The binder covers a broad surface of salutaridine reductase from flowering plants, made up of a short exposed strand, the largely nonpolar faces of the helices that follow it, and several neighboring loops. It is a 73-residue minibinder with two helices and a strand near each end.

Target sequence: MPETCPNTVTKRRCAVVTGGNKGIGFEICKQLSSNGIMVVLTCRDVTKGHEAVEKLKNSNHENVVFHQLDVTDPIATMSSLADFIKTHFGKLDILVNNAGVAGFSVDADRFKAMISDIGEDSEELVKIYEKPEAQELMSETYELAEECLKINYNGVKSVTEVLIPLLQLSDSPRIVNVSSSTGSLKYVSNETALEILGDGDALTEERIDMVVNMLLKDFKENLIETNGWPSFGAAYTTSKACLNAYTRVLANKIPKFQVNCVCPGLVKTEMNYGIGNYTAEEGAEHVVRIALFPDDGPSGFFYDCSELSAF

Starting binder sequence: MTITVRRRRRDKNDEERKEENEKIARIAMKLLRLLLENGDGGPRALFMIYFILAMLEVLNDDDDDDVDVDVSV

The two are predicted to dock like this:
């Protein structure tokens, strides 16, 4: 084989994956590495991050390094990450924003007891949304909602802004935002939020921020149902709807980039008894496919698994 | 996505826990099939999605006390 020339050596692509130590994020890192991409696996927990990279190297995925990133800390770990990438790789080609939290908690023992009492009767199961106990055992506090928006929306915006200068140096820069079908506009039932997020021509980061602030205020004042938000899951749904809106704003703002969002689907694991539509590998494929679109590929879209979908 | 699970009240032995989890897993699979067959994207469907996610997280929590588990949608 001929010796590499300077241009060939400088064309290796570099990716950052947030929340890369577990779940779909880990599998995304694996698949990008298998495609010859140098992967910066990031997560908040230093120990778990090093363990994740060790696992990948032990399975012959050598193009992976760890760097700590707390998406809620825009100064410390984000600046260090940007400096690390600049120093070691000189550019960034792919950013996968995968880190996220659900914004609710579950009382496991009482939840299991309720489910066991209902049993397998299809008619009773489809009515479970009518049971007051169901919502009481799945708790949504202001503090959990605040964290959800901070990680799923504000954190993505902060990481992306810090890394944009490095992405500008790529020949073909890509941002993939891991979102959810539960963030569809059809679930944005607050009328003002729907007007803002649904009007792509008028959409700006400032207007998206208004939606976030409206939701958090209504959580704090116990006005979620009163003001027409989803009665459960409003924080996560709104965080992903805002992420989808940010995807559209950014795609329009920076035509050089491909900026897309994707729902990876309901991913099954051995720990959840095989419940789900997709394996972790298949879920990650939905994300990686978008990260690896051709250079003239689409930008500003939402994909539901492998299918282009409406917002 | 990481769901927070509270676990301090679990007192059951391992065999009872396994049987309960297997029952809950069958119920979750039935709910998922019902959602896929009849889902129309309304508020009821949204609640059912979150309910299934809670069931899956509760199952994962029982299998490992200290492991962070991520469920993707």
């Amino acid at each position: 084989m001929p010796e590499t020339c300077p241009n060939t050596v400088t064309k290796r692509r570099c990716a950052v994956v947030t929340g890369g130590n577990k779940g779909i994020g880990f599998e995304i890192c694996k698949q990008l590495s298998s495609n010859g991409i140098m992967v910066v696996l990031t997560c908040r927990d230093v120990t778990k991050g090093h363990e994740a990279v060790e696992k990948l190297k032990n399975s012959n995925h050598e193009n992976v390094v760890f760097h700590q990133l707390d998406v809620t800390d825009p100064i410390a770990t984000m600046s260090s990450l940007a400096d690390f990438i600049k120093t070691h790789f000189g550019k960034l080609d792919i950013l996968v924003n995968n880190a996220g939290v659900a914004g609710f908690s579950v009382d496991a023992d009482r939840f299991k007891a309720m489910i066991s009492d209902i049993g397998e009767d299809s008619e009773e199961l489809v009515k479970i949304y009518e049971k007051p106990e169901a919502q009481e055992l799945m708790s949504e506090t202001y503090e959990l909602a605040e964290e959800c928006l901070k990680i799923n929306y504000n954190g993505v915006k902060s990481v992306t802004e810090v890394l944009i200068p490095l992405l500008q140096l790529s020949d073909s820069p890509r941002i993939v935002n891991v979102s959810s079908s539960t963030g569809s506009l059809k679930y944005v039932s607050n009328e003002t939020a729907l007007e803002i997020l649904g009007d792509g021509d008028a959409l700006t980061e400032e207007r998206i921020d208004m939606v976030v602030n409206m939701l958090l205020k209504d959580f704090k004042e116990n006005l979620i149902e009163t003001n027409g938000w989803p009665s459960f899951g409003a924080a996560y749904t709104t965080s992903k709807a805002c992420l989808n809106a940010y995807t559209r704003v950014l795609a329009n703002k920076i035509p050089k980039f491909q900026v897309n969002c994707v729902c990876p689907g309901l991913v099954k694991t051995e720990m959840n008894y095989g419940i789900g539509n997709y394996t972790a590998e298949e879920g990650a494929e939905h994300v990686v496919r978008i990260a690896l679109f051709p250079d003239d590929g689409p930008s500003g879209f939402f994909y539901d698994c492998s299918e282009l979908s409406a917002f | 996505m990481t769901i927070t699970v509270r676990r301090r009240r679990r007192d059951k032995n391992d065999e009872e826990r396994k049987e309960e989890n297997e029952k809950i897993a069958r119920i979750a699979m039935k709910l998922l099939r019902l959602l896929l067959e009849n889902g129309d994207g309304g508020p009821r469907a949204l609640f059912m999605i979150y309910f299934i996610l809670a069931m899956l997280e509760v199952l994962n929590d029982d299998d490992d006390d200290d492991v962070d588990v991520d469920v993707s949608v």

At the outset, the binder's first strand pairs with the target backbone between Gly100 and Ala108. Its first helix lies along target Lys112, Ile115 and Leu125, while its second reaches Phe111, Tyr129, Thr182 and Phe232. All structures and effects on binding described here are computed, and none has been tested experimentally. Each step alters the current lead, the best design up to that point.

## Step 1: position 43

Changing binder proline 43 to leucine is expected to enhance affinity. The proline, in the second helix, has no consistent partner, whereas leucine nestles against target Thr182, Tyr187 and Pro230. Burying a larger nonpolar side chain there probably explains the gain. The binder also shifts, bringing its first strand against target Val101 and more fully onto Val106, while its first helix loses some contact with Lys112 and Ser116. This becomes the current lead.

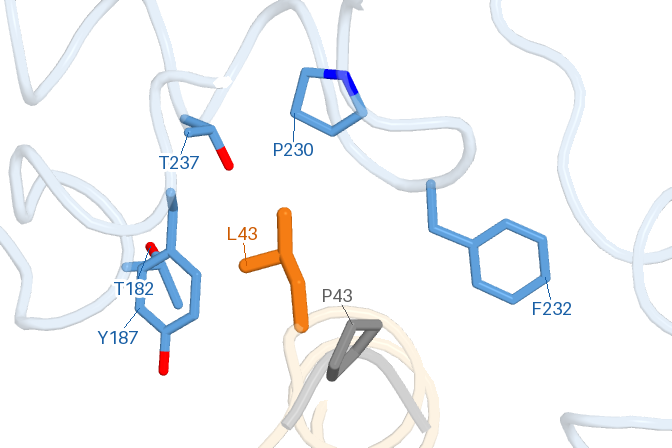
Proline 43 to leucine, with the old binder laid onto the new pose, shows the old side chain in gray, the new in orange and target Thr182, Tyr187 and Pro230 in blue. Only one of the repeated predictions is pictured each time, with dashes for its possible hydrogen bonds; the discussion ignores those that don't recur across predictions.

## Step 2: positions 27, 31 and 46

Together, isoleucine 27 to leucine, leucine 31 to alanine and leucine 46 to glutamine are expected to enhance affinity. Each actually gives up a target contact: position 27 leaves Leu125, position 31 leaves Ile128, and position 46 leaves Tyr187. Elsewhere, binder Lys30 gains a salt bridge to target Glu120, and binder Asp40 a hydrogen bond to target Tyr129. The trimmed helices may settle more comfortably, though no single change can take the credit. All three carry forward.

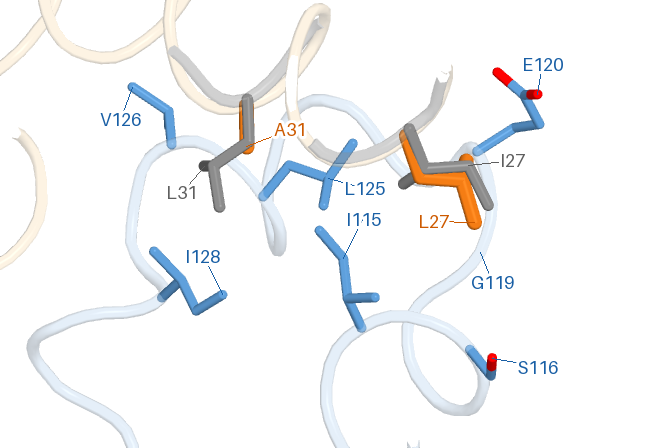
Isoleucine 27 to leucine and leucine 31 to alanine appear beside target Ile115, Glu120, Leu125 and Ile128.

## Step 3: positions 29, 44 and 60

Methionine 29 to arginine, arginine 44 to lysine and asparagine 60 to glutamate leave predicted affinity about the same. Arginine's long stem rests on target Tyr273 and Ile275, as methionine does. Lysine keeps position 44 against target Tyr129 and Phe232 but drops its hydrogen bonds, and position 60 loses its bond to Tyr273. These polar links seem to add little. The current lead stays.

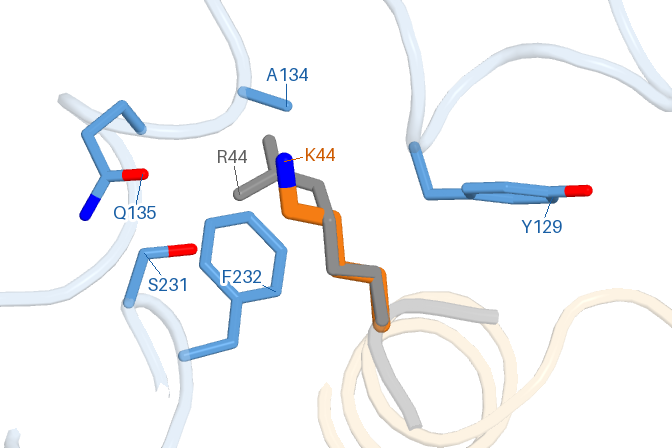
Arginine 44 to lysine is shown with target Tyr129, Gln135, Ser231 and Phe232.

## Step 4: positions 33, 44 and 72

With arginine 33 to glutamate, arginine 44 to lysine and serine 72 to asparagine, expected affinity holds steady. Glutamate only grazes target Ile275, which the arginine leans on, and lysine again forgoes the hydrogen bonds at 44. Asparagine, in the binder's tail, retains the backbone link to target Val267 and adds a bond to the backbone of Ile24. None is adopted.

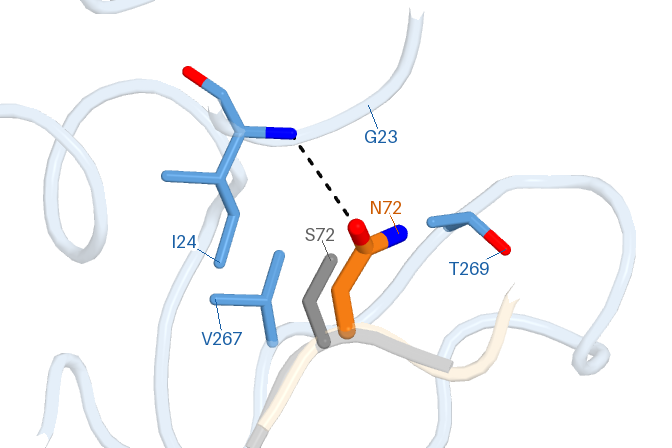
Serine 72 to asparagine sits near target Ile24 and Val267.

## Step 5: positions 28, 31 and 73

Alanine 28 to leucine, alanine 31 to leucine and valine 73 to alanine have no appreciable predicted effect. The first-helix leucines extend to target Ile115 and Ile128, respectively, and the terminal alanine makes a backbone hydrogen bond to target Ser180. Meanwhile, the second helix loses contacts with target Met138, Met271 and Asn272, perhaps offsetting those additions. The current lead is unchanged.

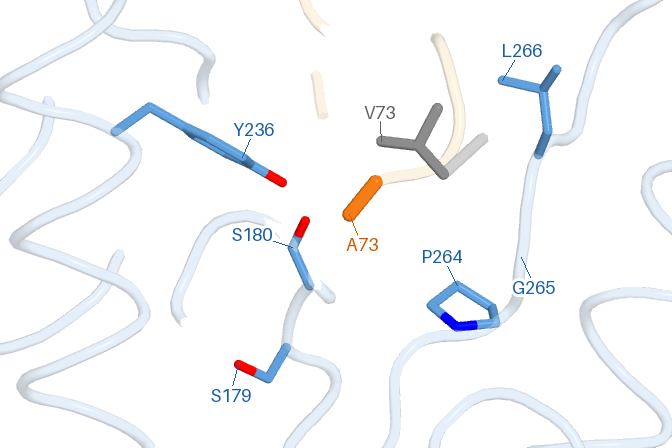
Valine 73 to alanine is drawn among target Ser180, Tyr236 and Leu266.

## Step 6: positions 1, 46 and 48

Methionine 1 to leucine, glutamine 46 to valine and methionine 48 to tyrosine are expected to reduce affinity. The first two keep their partners. Tyrosine, however, leaves target Ile128 and Leu137 for Ala134 and Phe232, hydrogen bonding to the Ala134 backbone. A rigid ring may fit this nonpolar patch less well than flexible methionine, although the change is not tested alone. The set is dropped.

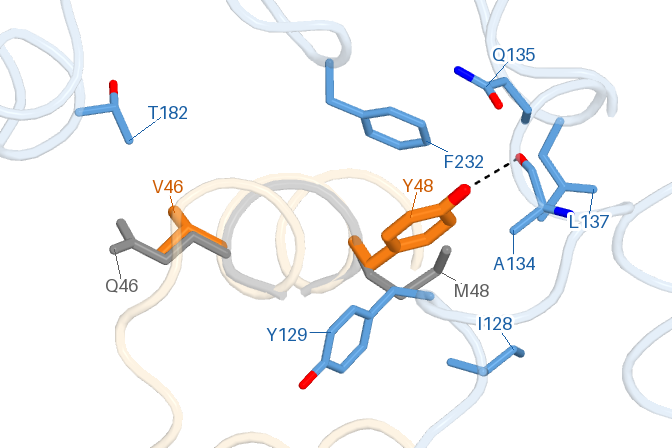
Methionine 48 to tyrosine and glutamine 46 to valine are shown with target Ile128, Ala134, Leu137, Thr182 and Phe232.

## Step 7: positions 28, 29 and 38

Combining alanine 28 to valine, methionine 29 to aspartate and asparagine 38 to valine is also expected to reduce affinity. The valines add contacts with target Ile115 and Val126, but aspartate scarcely reaches Tyr273 and Ile275, and binder Asp40 lets go of target Tyr129. A short, charged group may cover that patch poorly, where arginine's long stem sufficed. Valine's modest helix propensity could also contribute. The current lead stands.

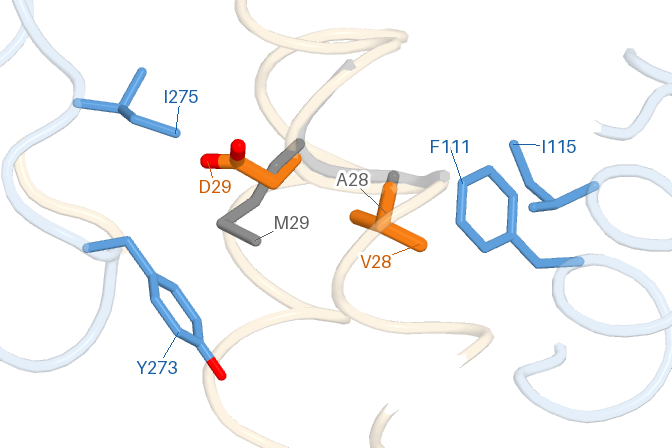
Alanine 28 to valine and methionine 29 to aspartate face target Phe111, Ile115, Tyr273 and Ile275.

## Step 8: position 42

Glycine 42 to serine makes no real difference to predicted affinity. The glycine, in the loop between the binder's helices, has no stable target contact, and serine merely brushes target Tyr129. This position appears peripheral, and glycine stays.

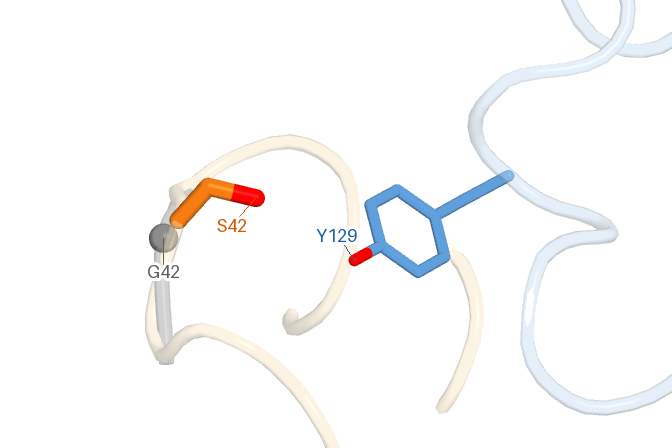
Glycine 42 to serine lies beside target Tyr129.

## Step 9: position 57

Changing glutamate 57 to lysine is expected to be neutral. Both side chains extend from the second helix to lie against target Met271. That contact presumably uses their methylene groups, so the sign of the charge matters little. Lysine is not retained.

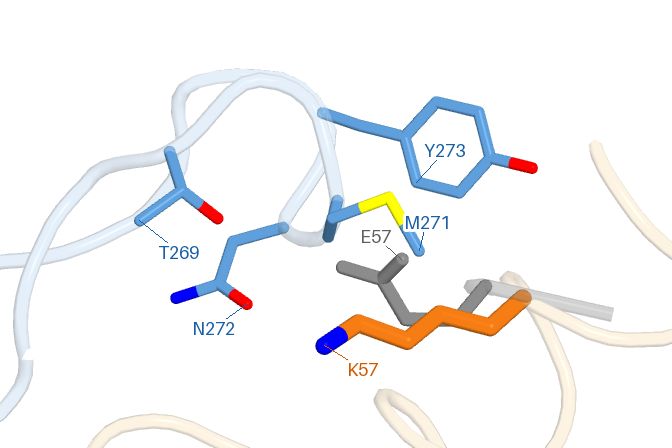
Glutamate 57 to lysine is shown near target Met271, Asn272 and Tyr273.

## Step 10: positions 5, 31 and 56

Valine 5 to arginine, alanine 31 to proline and leucine 56 to glutamate are expected to reduce affinity sharply. The original residues touch target Val106, Leu125 and Tyr273, respectively, but the variant cannot be placed reliably, so its contacts are unknown. Proline may break the first helix, and the other two changes put charges at hydrophobic contacts. Any of them could be responsible, and all are discarded.

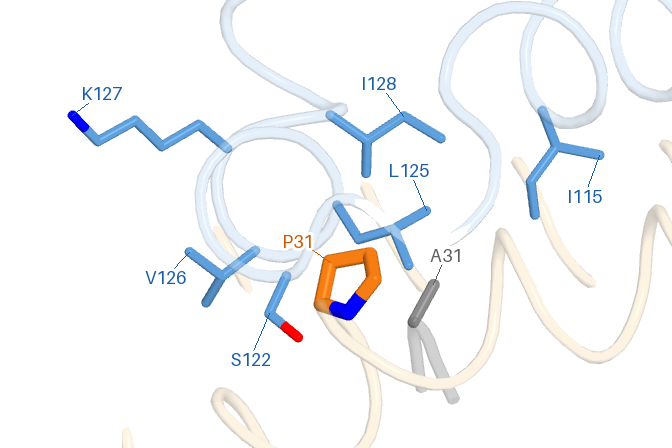
Alanine 31 to proline, with the variant laid onto the earlier pose, appears near target Leu125, Val126 and Ile128.

## Step 11: positions 51, 57 and 73

Phenylalanine 51 to isoleucine, glutamate 57 to glutamine and valine 73 to alanine are expected to enhance affinity. Isoleucine keeps target Val106, Phe111 and Met138 while releasing Leu137, and binder Met55 now reaches Val106 too. Glutamine stays on target Met271. Alanine replaces valine's glancing contacts with a backbone bond to target Ser180 and packing against Leu266.

A smaller residue at 51 may let the helix seat better. Still, Ala73 could contribute despite its neutral showing in step 5, where it has different companions. This combination becomes the current lead.

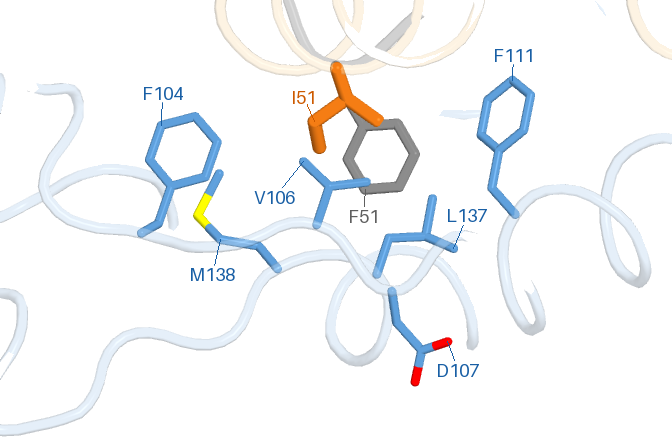
Phenylalanine 51 to isoleucine is surrounded by target Val106, Phe111, Leu137 and Met138.

## Step 12: positions 44, 50 and 72

Arginine 44 to lysine, tyrosine 50 to arginine and serine 72 to asparagine leave expected affinity essentially unchanged. Lysine sheds the same hydrogen bonds as before, and position 50 moves from target Thr182 to Leu266. Asparagine trades the Val267 backbone link for bonds to the target backbone at Gly265, Tyr278 and Thr279. The tail seems to have more than one workable arrangement. The current lead remains.

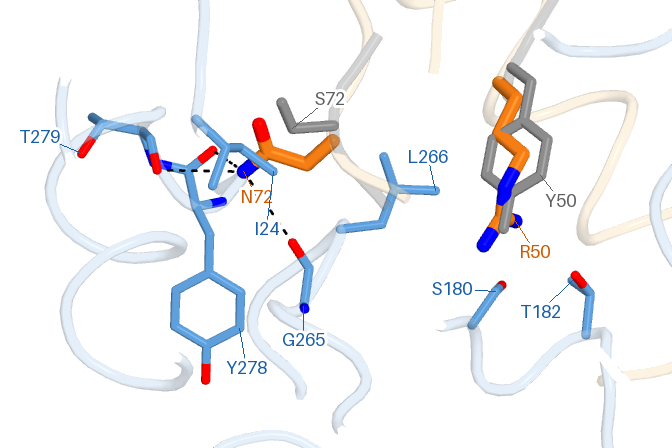
Serine 72 to asparagine and tyrosine 50 to arginine are drawn with target Thr182, Gly265, Leu266, Tyr278 and Thr279.

## Step 13: positions 6, 29 and 72

After arginine 6 to glutamate, methionine 29 to threonine and serine 72 to threonine, predicted affinity stays level. Glutamate loses target Asp107 but preserves the hydrogen bond to Ser105 and the backbone pairing with Val106 and Ala108, which may be why the charge reversal is tolerated. Thr29 holds target Ile275 without Tyr273, and Thr72 adds target Pro264. These are not kept.

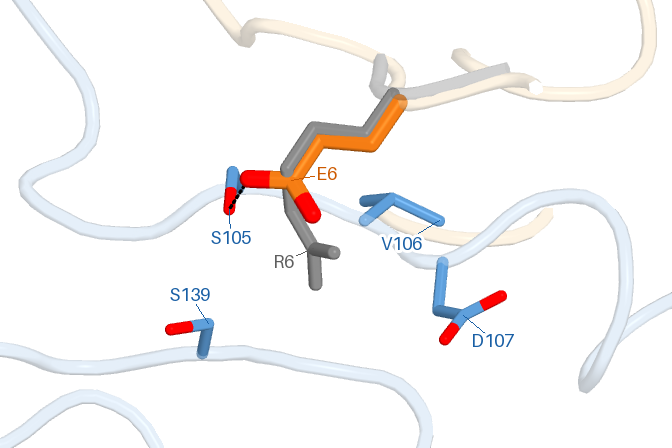
Arginine 6 to glutamate runs alongside target Ser105, Val106 and Asp107.

## Step 14: positions 44, 45 and 72

Arginine 44 to valine, alanine 45 to tryptophan and serine 72 to isoleucine are expected to have little net effect. Valine still meets target Tyr129 and Phe232, without hydrogen bonds. Tryptophan, for all its bulk, finds only alanine's partner, Tyr129, and isoleucine reproduces serine's contacts with target Ile24 and Val267. The current lead is retained.

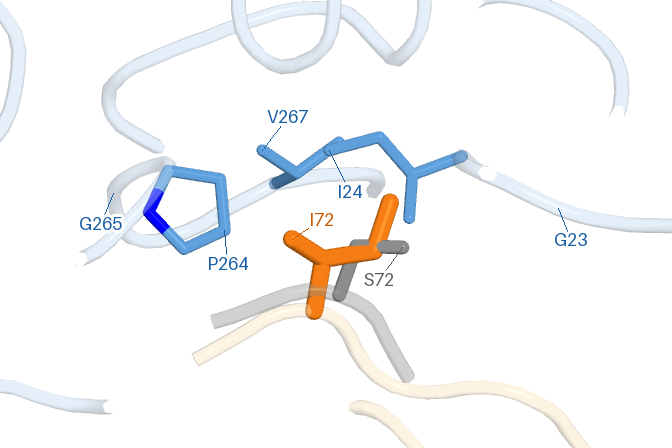
Serine 72 to isoleucine is shown between target Ile24 and Val267.

## Step 15: position 44

On its own, arginine 44 to lysine leaves predicted affinity about the same. Hydrogen bonds to target Gln135, Ser231 and the Tyr129 backbone disappear, while packing on Tyr129 and Phe232 persists. Binder Arg8 gains a salt bridge to target Asp109, which might compensate, but every substitution at 44 suggests that those bonds are dispensable. Arginine stays.

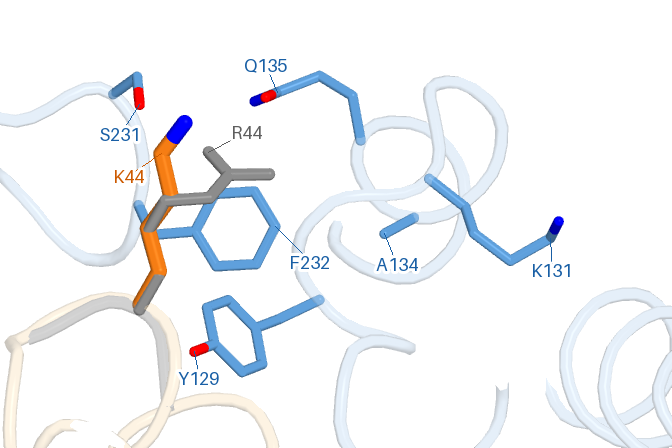
Arginine 44 to lysine appears with target Tyr129, Gln135, Ser231 and Phe232.

## What this target wants

The best design is the one from step 11, carrying Leu27, Ala31, Leu43, Gln46, Ile51, Gln57 and Ala73. Its interface is modeled with confidence, and its predicted affinity is far better than that of the starting binder.

Final binder sequence: MTITVRRRRRDKNDEERKEENEKIARLAMKALRLLLENGDGGLRAQFMIYIILAMLQVLNDDDDDDVDVDVSA

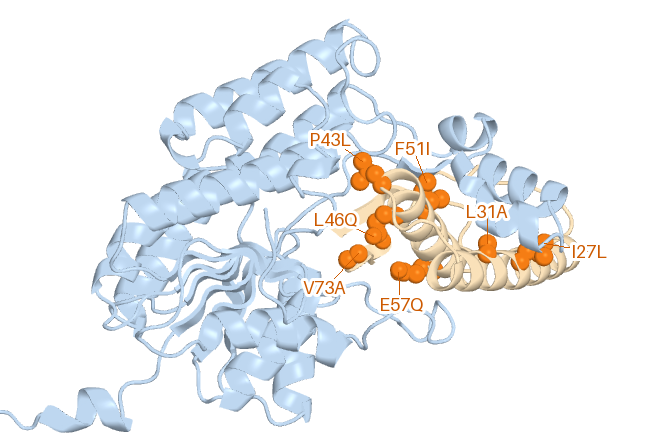
The final complex shows the target in pale blue and the binder in pale orange, with side chains that differ from the start as orange spheres.

The predictions favor a binder whose first strand pairs with the target backbone through positions 2, 4 and 6, and whose helices present well-fitted nonpolar side chains. The clearest preference is for binder Leu43 against target Thr182, Tyr187 and Pro230, the only gain traced to a single change. Binder Phe47 lies among target Phe104, Phe232 and Tyr236, flexible Met48 covers Ile128 and Leu137, and Ile51 and Met55 meet Val106 and Phe111. On the first helix, binder Ile24 and Leu27 cover target Ile115, while Lys30 pairs with Glu120. Extra bulk is not reliably rewarded, and the favored combinations include smaller residues at 31, 51 and 73.

Binder positions 42, 44, 57 and 72 appear permissive. On the evidence of combined changes only, the predictions argue against proline within the first helix, charges at 5 and 56, aspartate at 29 and tyrosine at 48.